A minibinder for a Hymenobacter lipocalin-like protein

We start with a 66-residue minibinder that lays its second helix across the strands of its target, a lipocalin-like domain-containing protein from Hymenobacter.

The target: MKPAFTLLTLLLVFLSASCKKEEVDALPKATQEGKNTMGCLVNGKAWKPYEAPKLGAGDPFNVYWRVGNGRIRLTMFFDRQTDGDASAIYIYVPDISSPGLIELNQPANPMLTSANPSYGSYIDTQSAPDITYLTGPTAIGQLNITRFDTTARIVSGTFNFTGRAANGSAVQVTEGRFDMRLERR

The starting binder: MKRFRSIFSRRKFDDPEEYEKVKRAIDELAESPEGFSPYDIPRLRIYAADDDELLELLESVLESLQ

Here is the predicted structure of the unmutated complex.
């Protein structure tokens, strides 16, 4: 009796861990070579940029830096427009000079200009109207830039955050990784 | 604005018609902000970011909507 119950409990734990591994295994590797890869989990489900191949479709990757007010500003916009799962991830850093850890814990407003602090967001474009989930004092995250190289044109890193919408609902963005070619604008 | 997404294809911003399309979208934001969502604003910033004049115009418009 006890051995059979213990075996069943271990099997259930194994099956659950295997499901999480499958979602993580669907994500690109965390490389630093400019491979134009990005992925994360959104509430535990694999998420990657996607735009259906059709006339007029846009590029689902938009990663660039520019100088503003004497600071290097990094913008990363990732767009996933699929049937039944339309959303985007936007990450902004107003002052980046080197690789390192950046806290995503200050209030942000995506309707503001470049005056925002560092923040992340998940935008549900499946809903009408769109629902925007933002990092802030009660929905925090981290962005770890592992490479920022304007000569080689590469930005790479990892991230995780909680986003919170105006109605109080939240989204968990985890296992974030990107290895992007970087444009100057 | 007929098709916000179709206006902002990945064409390079060395096309004078692209400049005018971005400027028109910013003007529309000023006149009819209710037709724009927080998803549209980051995309508009992406297209305006290559031109300091357009980015300053966008920032001014957004500031006026606060």
């Amino acid at each position: 009796m006890k051995p059979a119950f213990t075996l069943l409990t271990l099997l259930l734990v194994f099956l659950s861990a295997s499901c999480k591994k499958e979602e993580v295994d669907a994500l690109p590797k965390a490389t630093q070579e400019g491979k134009n890869t990005m992925g994360c989990l959104v509430n535990g489900k694999a998420w990657k940029p996607y735009e259906a191949p059709k006339l007029g479709a846009g590029d689902p990757f938009n990663v660039y830096w520019r100088v503003g007010n004497g600071r290097i500003r990094l913008t990363m916009f990732f767009d996933r427009q699929t049937d039944g799962d339309a959303s985007a991830i936007y990450i902004y850093v107003p002052d980046i000079s080197s690789p390192g850890l950046i806290e995503l814990n200050q209030p942000a407003n995506p309707m503001l200009t470049s005056a925002n602090p560092s923040y992340g967001s998940y935008i549900d474009t499946q809903s009408a109207p769109d629902i925007t989930y933002l990092t802030g004092p009660t929905a925090i995250g981290q962005l770890n830039i592992t490479r920022f190289d304007t000569t080689a044109r590469i930005v790479s890193g990892t991230f995780n955050f909680t986003g919170r919408a105006a109605n109080g609902s939240a989204v968990q963005v985890t296992e974030g990784r990107f290895d992007m070619r970087l444009e100057r604008r | 604005m007929k098709r916000f997404r179709s206006i902002f294809s990945r064409r390079k911003f060395d096309d004078p018609e692209e400049y005018e399309k971005v400027k028109r979208a910013i003007d529309e934001l000023a006149e009819s902000p209710e037709g724009f969502s927080p998803y549209d604003i980051p995309r508009l910033r992406i297209y305006a970011a290559d031109d300091d004049e357009l980015l300053e115009l966008l920032e001014s418009v957004l500031e006026s909507l606060q």

Along that helix, Y39 nestles among the target's F77, A88, I123 and T125 and hydrogen-bonds to its D79. The binder's R43 forms a salt bridge with the same aspartate, while P42 and I46 help cover target F77. Every structure and effect I describe comes from a computed prediction, and none is measured. Each round builds on the current lead, the best design so far.

Round one tries E59H in the binder's third helix, where the glutamate grazes target T113. The prediction flags it as probably far looser than the starting design. The model cannot place this variant reliably, and so faint an original contact does not explain why.

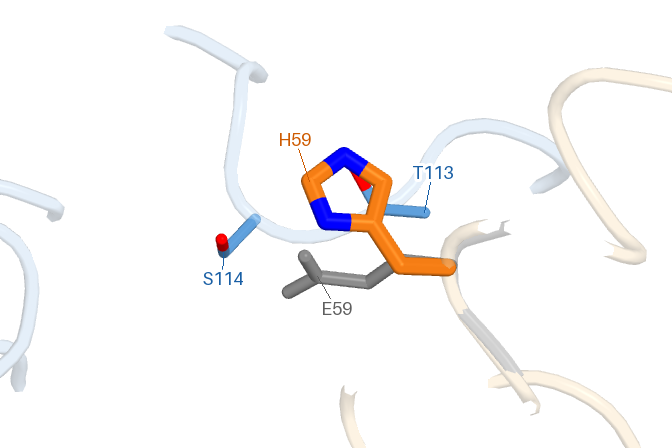
E59H, overlaid on the earlier pose, by target T113 and S114, with the old side chain gray, the new one orange and target residues blue. Each close-up shows one of several predicted models, with close polar atoms joined by dashes; some don't hold up in repeat predictions, and the text doesn't count them.

Round two pairs R10K and Q66R, in binder loops that touch target G58 and D59, and target L112, respectively. Bearing both substitutions, the binder is predicted to bind about as strongly as before. The new residues keep the same neighbors, which suggests some latitude here. The starting design stays.

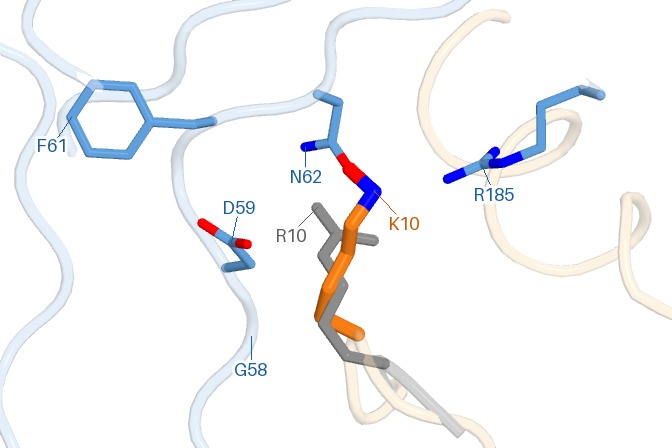
R10K near target G58, D59, F61, N62 and R185.

Round three makes P42Q and A49E in the second helix. The proline lies against target F77 and Y90, the alanine against target R185. Together they may render the binder more potent, the model says, and they become the current lead. Q42 keeps both aromatic neighbors, while E49 hydrogen-bonds to target Y64 and, through backbone, target R66. Those bonds could help, as could removing a proline from a helix, but we cannot divide the credit.

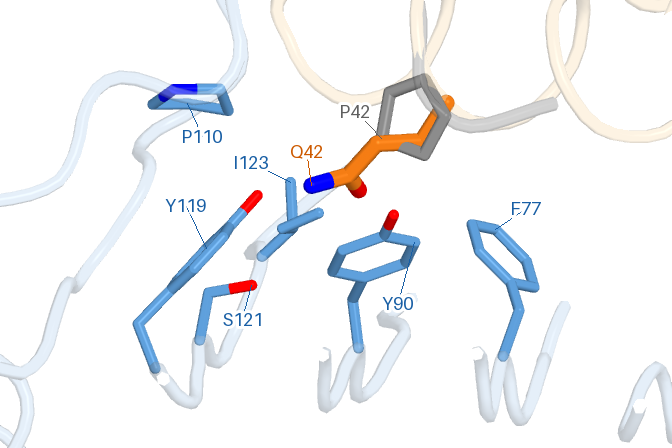
P42Q among target F77, Y90, P110, Y119, S121 and I123.

Round four evaluates S9A, at a loop serine now resting against target G56. It is predicted neither to help nor to hurt binding, so the lead stands. Alanine makes no lasting contact, suggesting that the serine's contributes little.

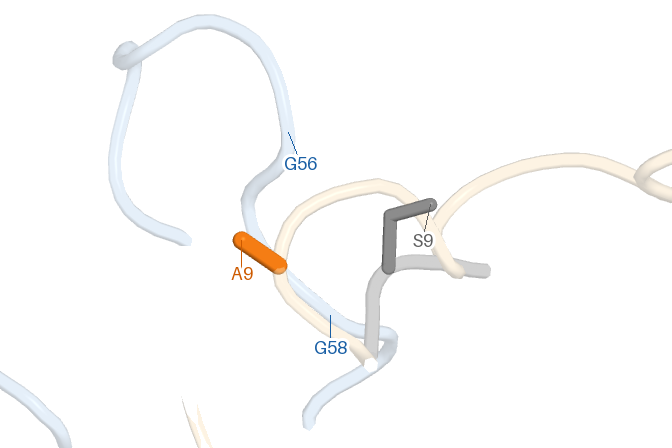
S9A near target G56 and G58.

Round five combines P38V and Y39H. The proline touches target P110, M111 and T132, and the tyrosine occupies its site by target F77 and D79. Per the model, the pair probably leaves recognition intact, and we keep the lead. Valine retains only target P110. Histidine loses target A88 but preserves the bond to D79, so another polar ring may serve, although opposing effects could be cancelling.

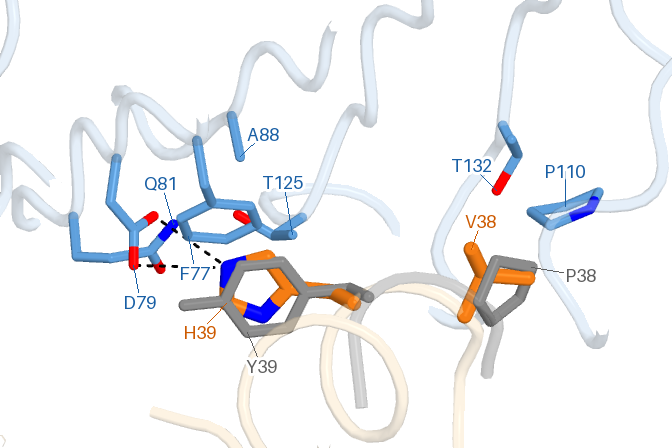
Y39H and P38V with target F77, D79, Q81, A88, P110, T125 and T132.

Round six tries E59R. In the current lead, this glutamate touches target T113 and hydrogen-bonds to target S114. The variant is flagged as probably indistinguishable in predicted binding, and is set aside. Arginine only brushes target T113, so lost negative charge is an unlikely explanation for the histidine result.

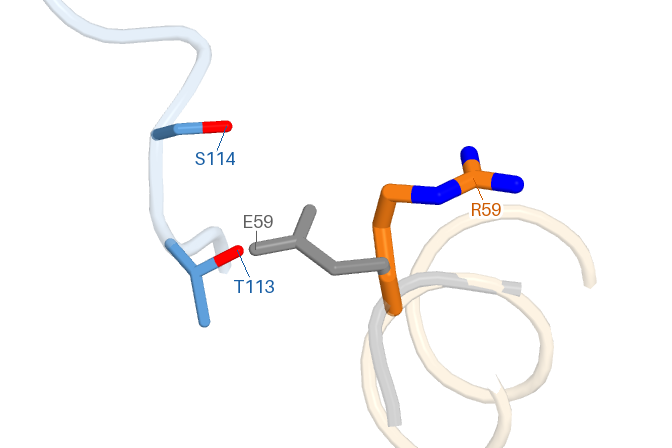
E59R beside target T113 and S114.

Round seven brings Q42D and R43K. The glutamine lies against target F77 and Y90, and the arginine against target F77 while pairing with D79. With these substitutions, the binder is expected to bind with about the same strength, so the lead holds. Those contacts all survive, presumably because lysine still supplies a long, positive side chain.

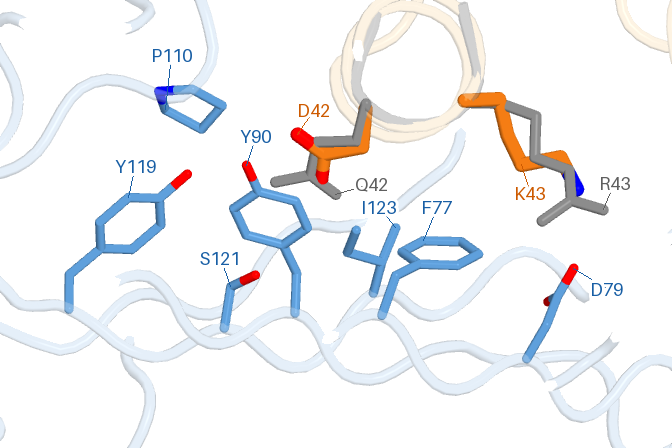
Q42D and R43K with target F77, D79, Y90, P110, Y119, S121 and I123.

Round eight takes R10K alone, where the arginine now skims the target loop from G56 to D59. This may leave the binder about equally potent by prediction, and we move on without it. Lysine has no stable contact, so this loop seems peripheral.

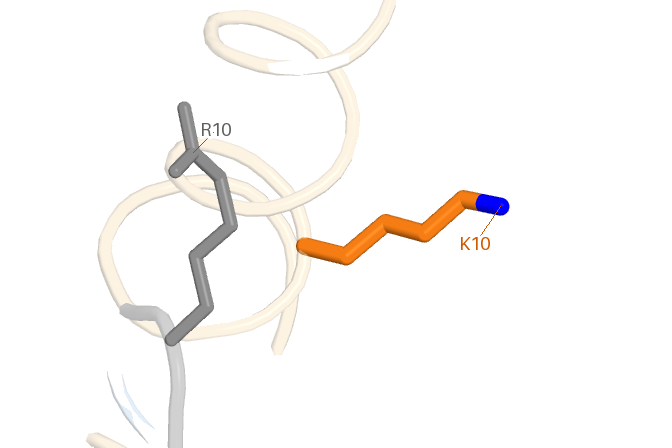
R10K, with the old binder overlaid on the new pose and no target residue near enough to draw.

Round nine evaluates R5K with R11P. The binder's R5 forms a salt bridge with target D130, while R11 sits near the like-charged target R185. Computed binding is neither helped nor hurt, and the lead remains. The pose shifts, and neither new residue holds a contact. Losing an attraction may offset relieving a repulsion.

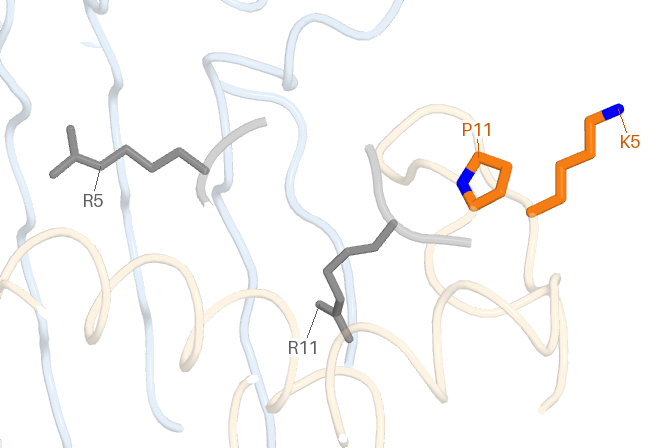
R11P and R5K, with the old binder overlaid on the new pose and no target residue near enough to draw.

Round ten makes E49S, replacing the glutamate that bonds to target Y64 and R66. Per the model, this probably enhances recognition, and it becomes the current lead. Serine still touches target Y64, keeps the backbone bond to R66 and adds a hydrogen bond to R185. The binder's Q42 also bonds to target Y119. A short polar side chain may simply fit this end of the helix better.

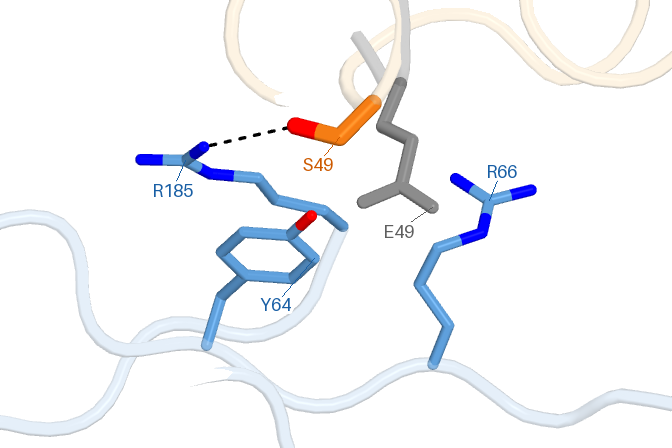
E49S among target Y64, R66 and R185.

Round eleven tries Q42K, at the glutamine that contacts target F77, Y90 and Y119. The prediction flags it as probably no different from the lead, which we keep. Lysine retains those partners and reaches target I123 and the backbone of P110, but the binder's S49 loses its bond to target R185. Gains and losses may balance.

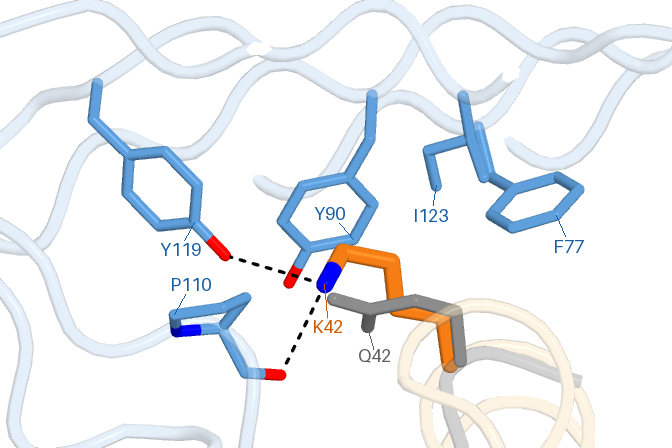
Q42K among target F77, Y90, P110, Y119 and I123.

Round twelve makes L62I in the binder's third helix, where leucine rests against target M111. Bearing this substitution, the binder is predicted to bind less strongly, so leucine stays. Isoleucine only grazes target M111 and T113, and the binder's Q66 loses its bond to target N109. Branching nearer the backbone probably spoils the fit.

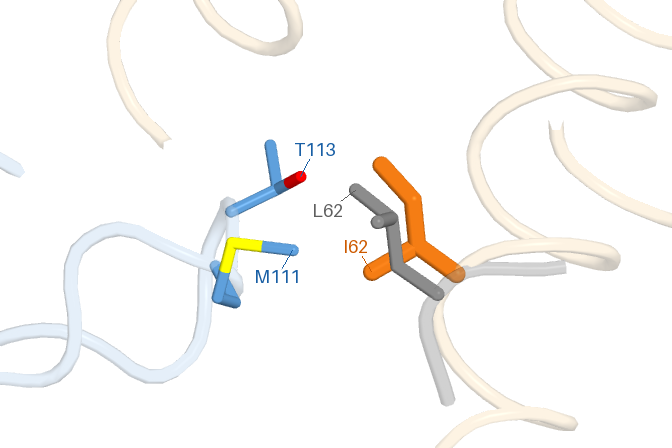
L62I beside target M111 and T113.

Round thirteen tries L62F, at that same contact with target M111. It may render the binder far less potent, according to the model, and is dropped. The ring meets target T113 instead, the pose shifts, and the binder's Q42 and R45 lose hydrogen bonds. With both replacements hydrophobic, shape seems to be what matters.

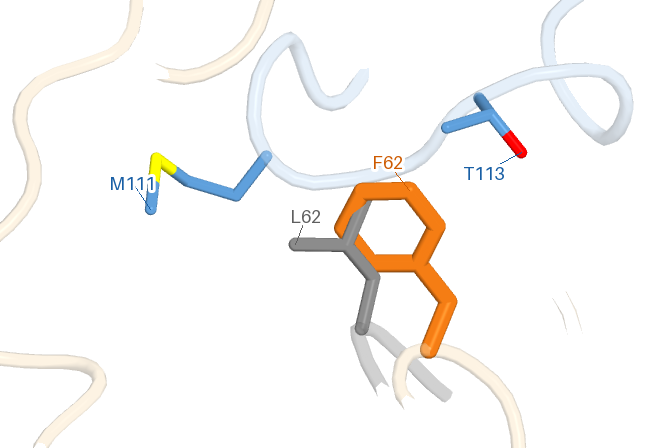
L62F beside target M111 and T113.

Round fourteen evaluates P38V alone, where the proline now makes only faint contact with target T132. It is predicted to help binding and becomes the current lead. Valine settles against target P110, plausibly a better hydrophobic fit. Its earlier neutral showing came with Y39H and before E49S, either of which could account for the difference.

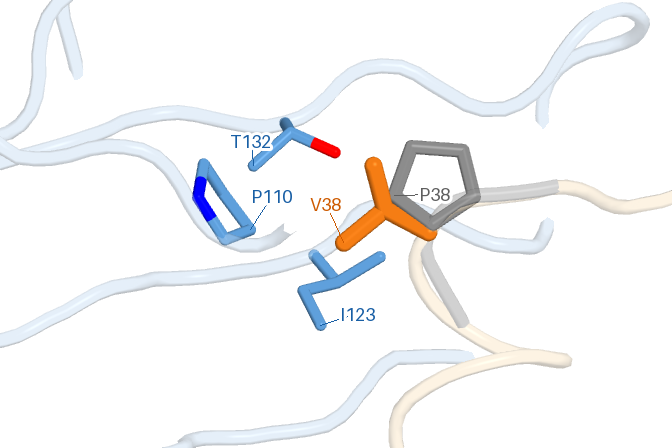
P38V near target P110, I123 and T132.

Round fifteen makes D50K, at a loop aspartate that forms a salt bridge with target R185. Per the model, recognition probably stays intact, and the lead is unchanged. Lysine still touches that arginine without the bridge, so the charge pair appears dispensable.

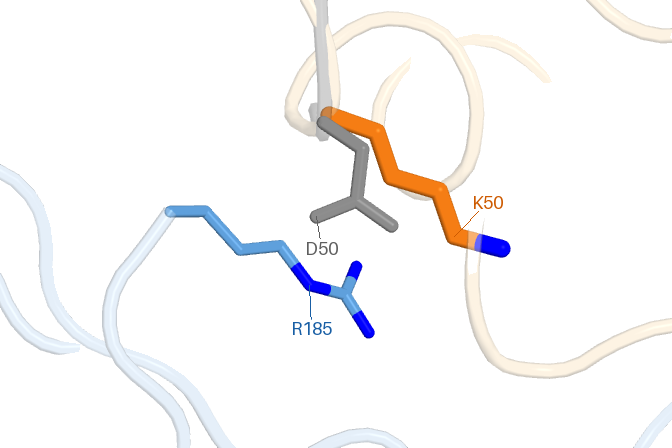
D50K beside target R185.

Round sixteen combines R5F and V38A. The arginine now has no lasting target contact, and the valine leans on target P110. The pair is flagged as probably looser in predicted binding, and is not kept. Phenylalanine finds no steady partner, while alanine touches target P110 and T132. Lost bulk at position 38 could matter, but neither substitution is isolated.

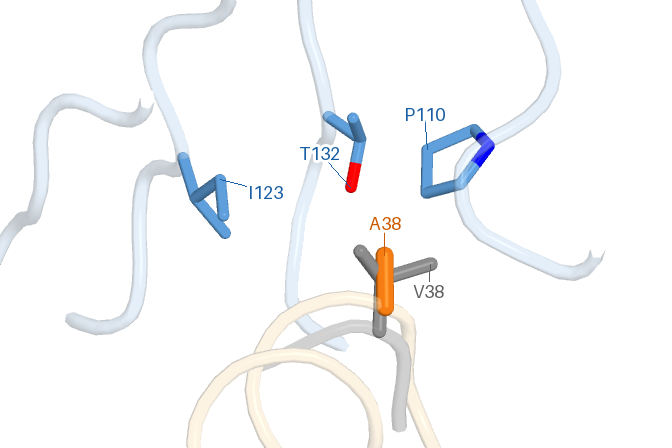
V38A near target P110, I123 and T132.

The best design overall is therefore the lead from round fourteen, carrying P38V, P42Q and A49S. Its modelled interface is confident, and its predicted binding is far better than the starting design's.

Its sequence: MKRFRSIFSRRKFDDPEEYEKVKRAIDELAESPEGFSVYDIQRLRIYASDDDELLELLESVLESLQ

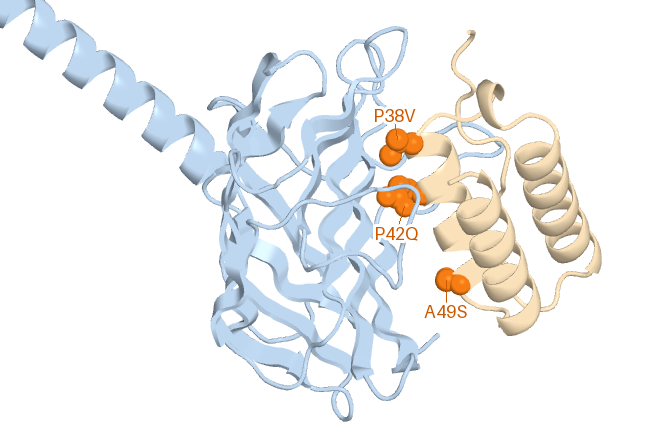
The final complex, with the target pale blue, the binder pale orange and side chains that differ from the start as orange spheres.

So what does this target want? The predictions favor a helix across its strands, with a polar ring at binder position 39 and a positive side chain at 43, both engaging target F77 and D79. Hydrophobic I41 and I46 cover target M111 and F77 respectively, though neither is varied here. Valine is favored at 38, against target P110, and a small polar serine at 49, among target Y64, R66 and R185. Position 42 accepts polar side chains of varied charge beside target Y90, while the binder's loop positions 9, 10 and 50 look forgiving.

On the third helix, the predictions favor leucine at 62 against target M111. They argue against isoleucine or phenylalanine there, against histidine at 59, and against combining R5F with V38A.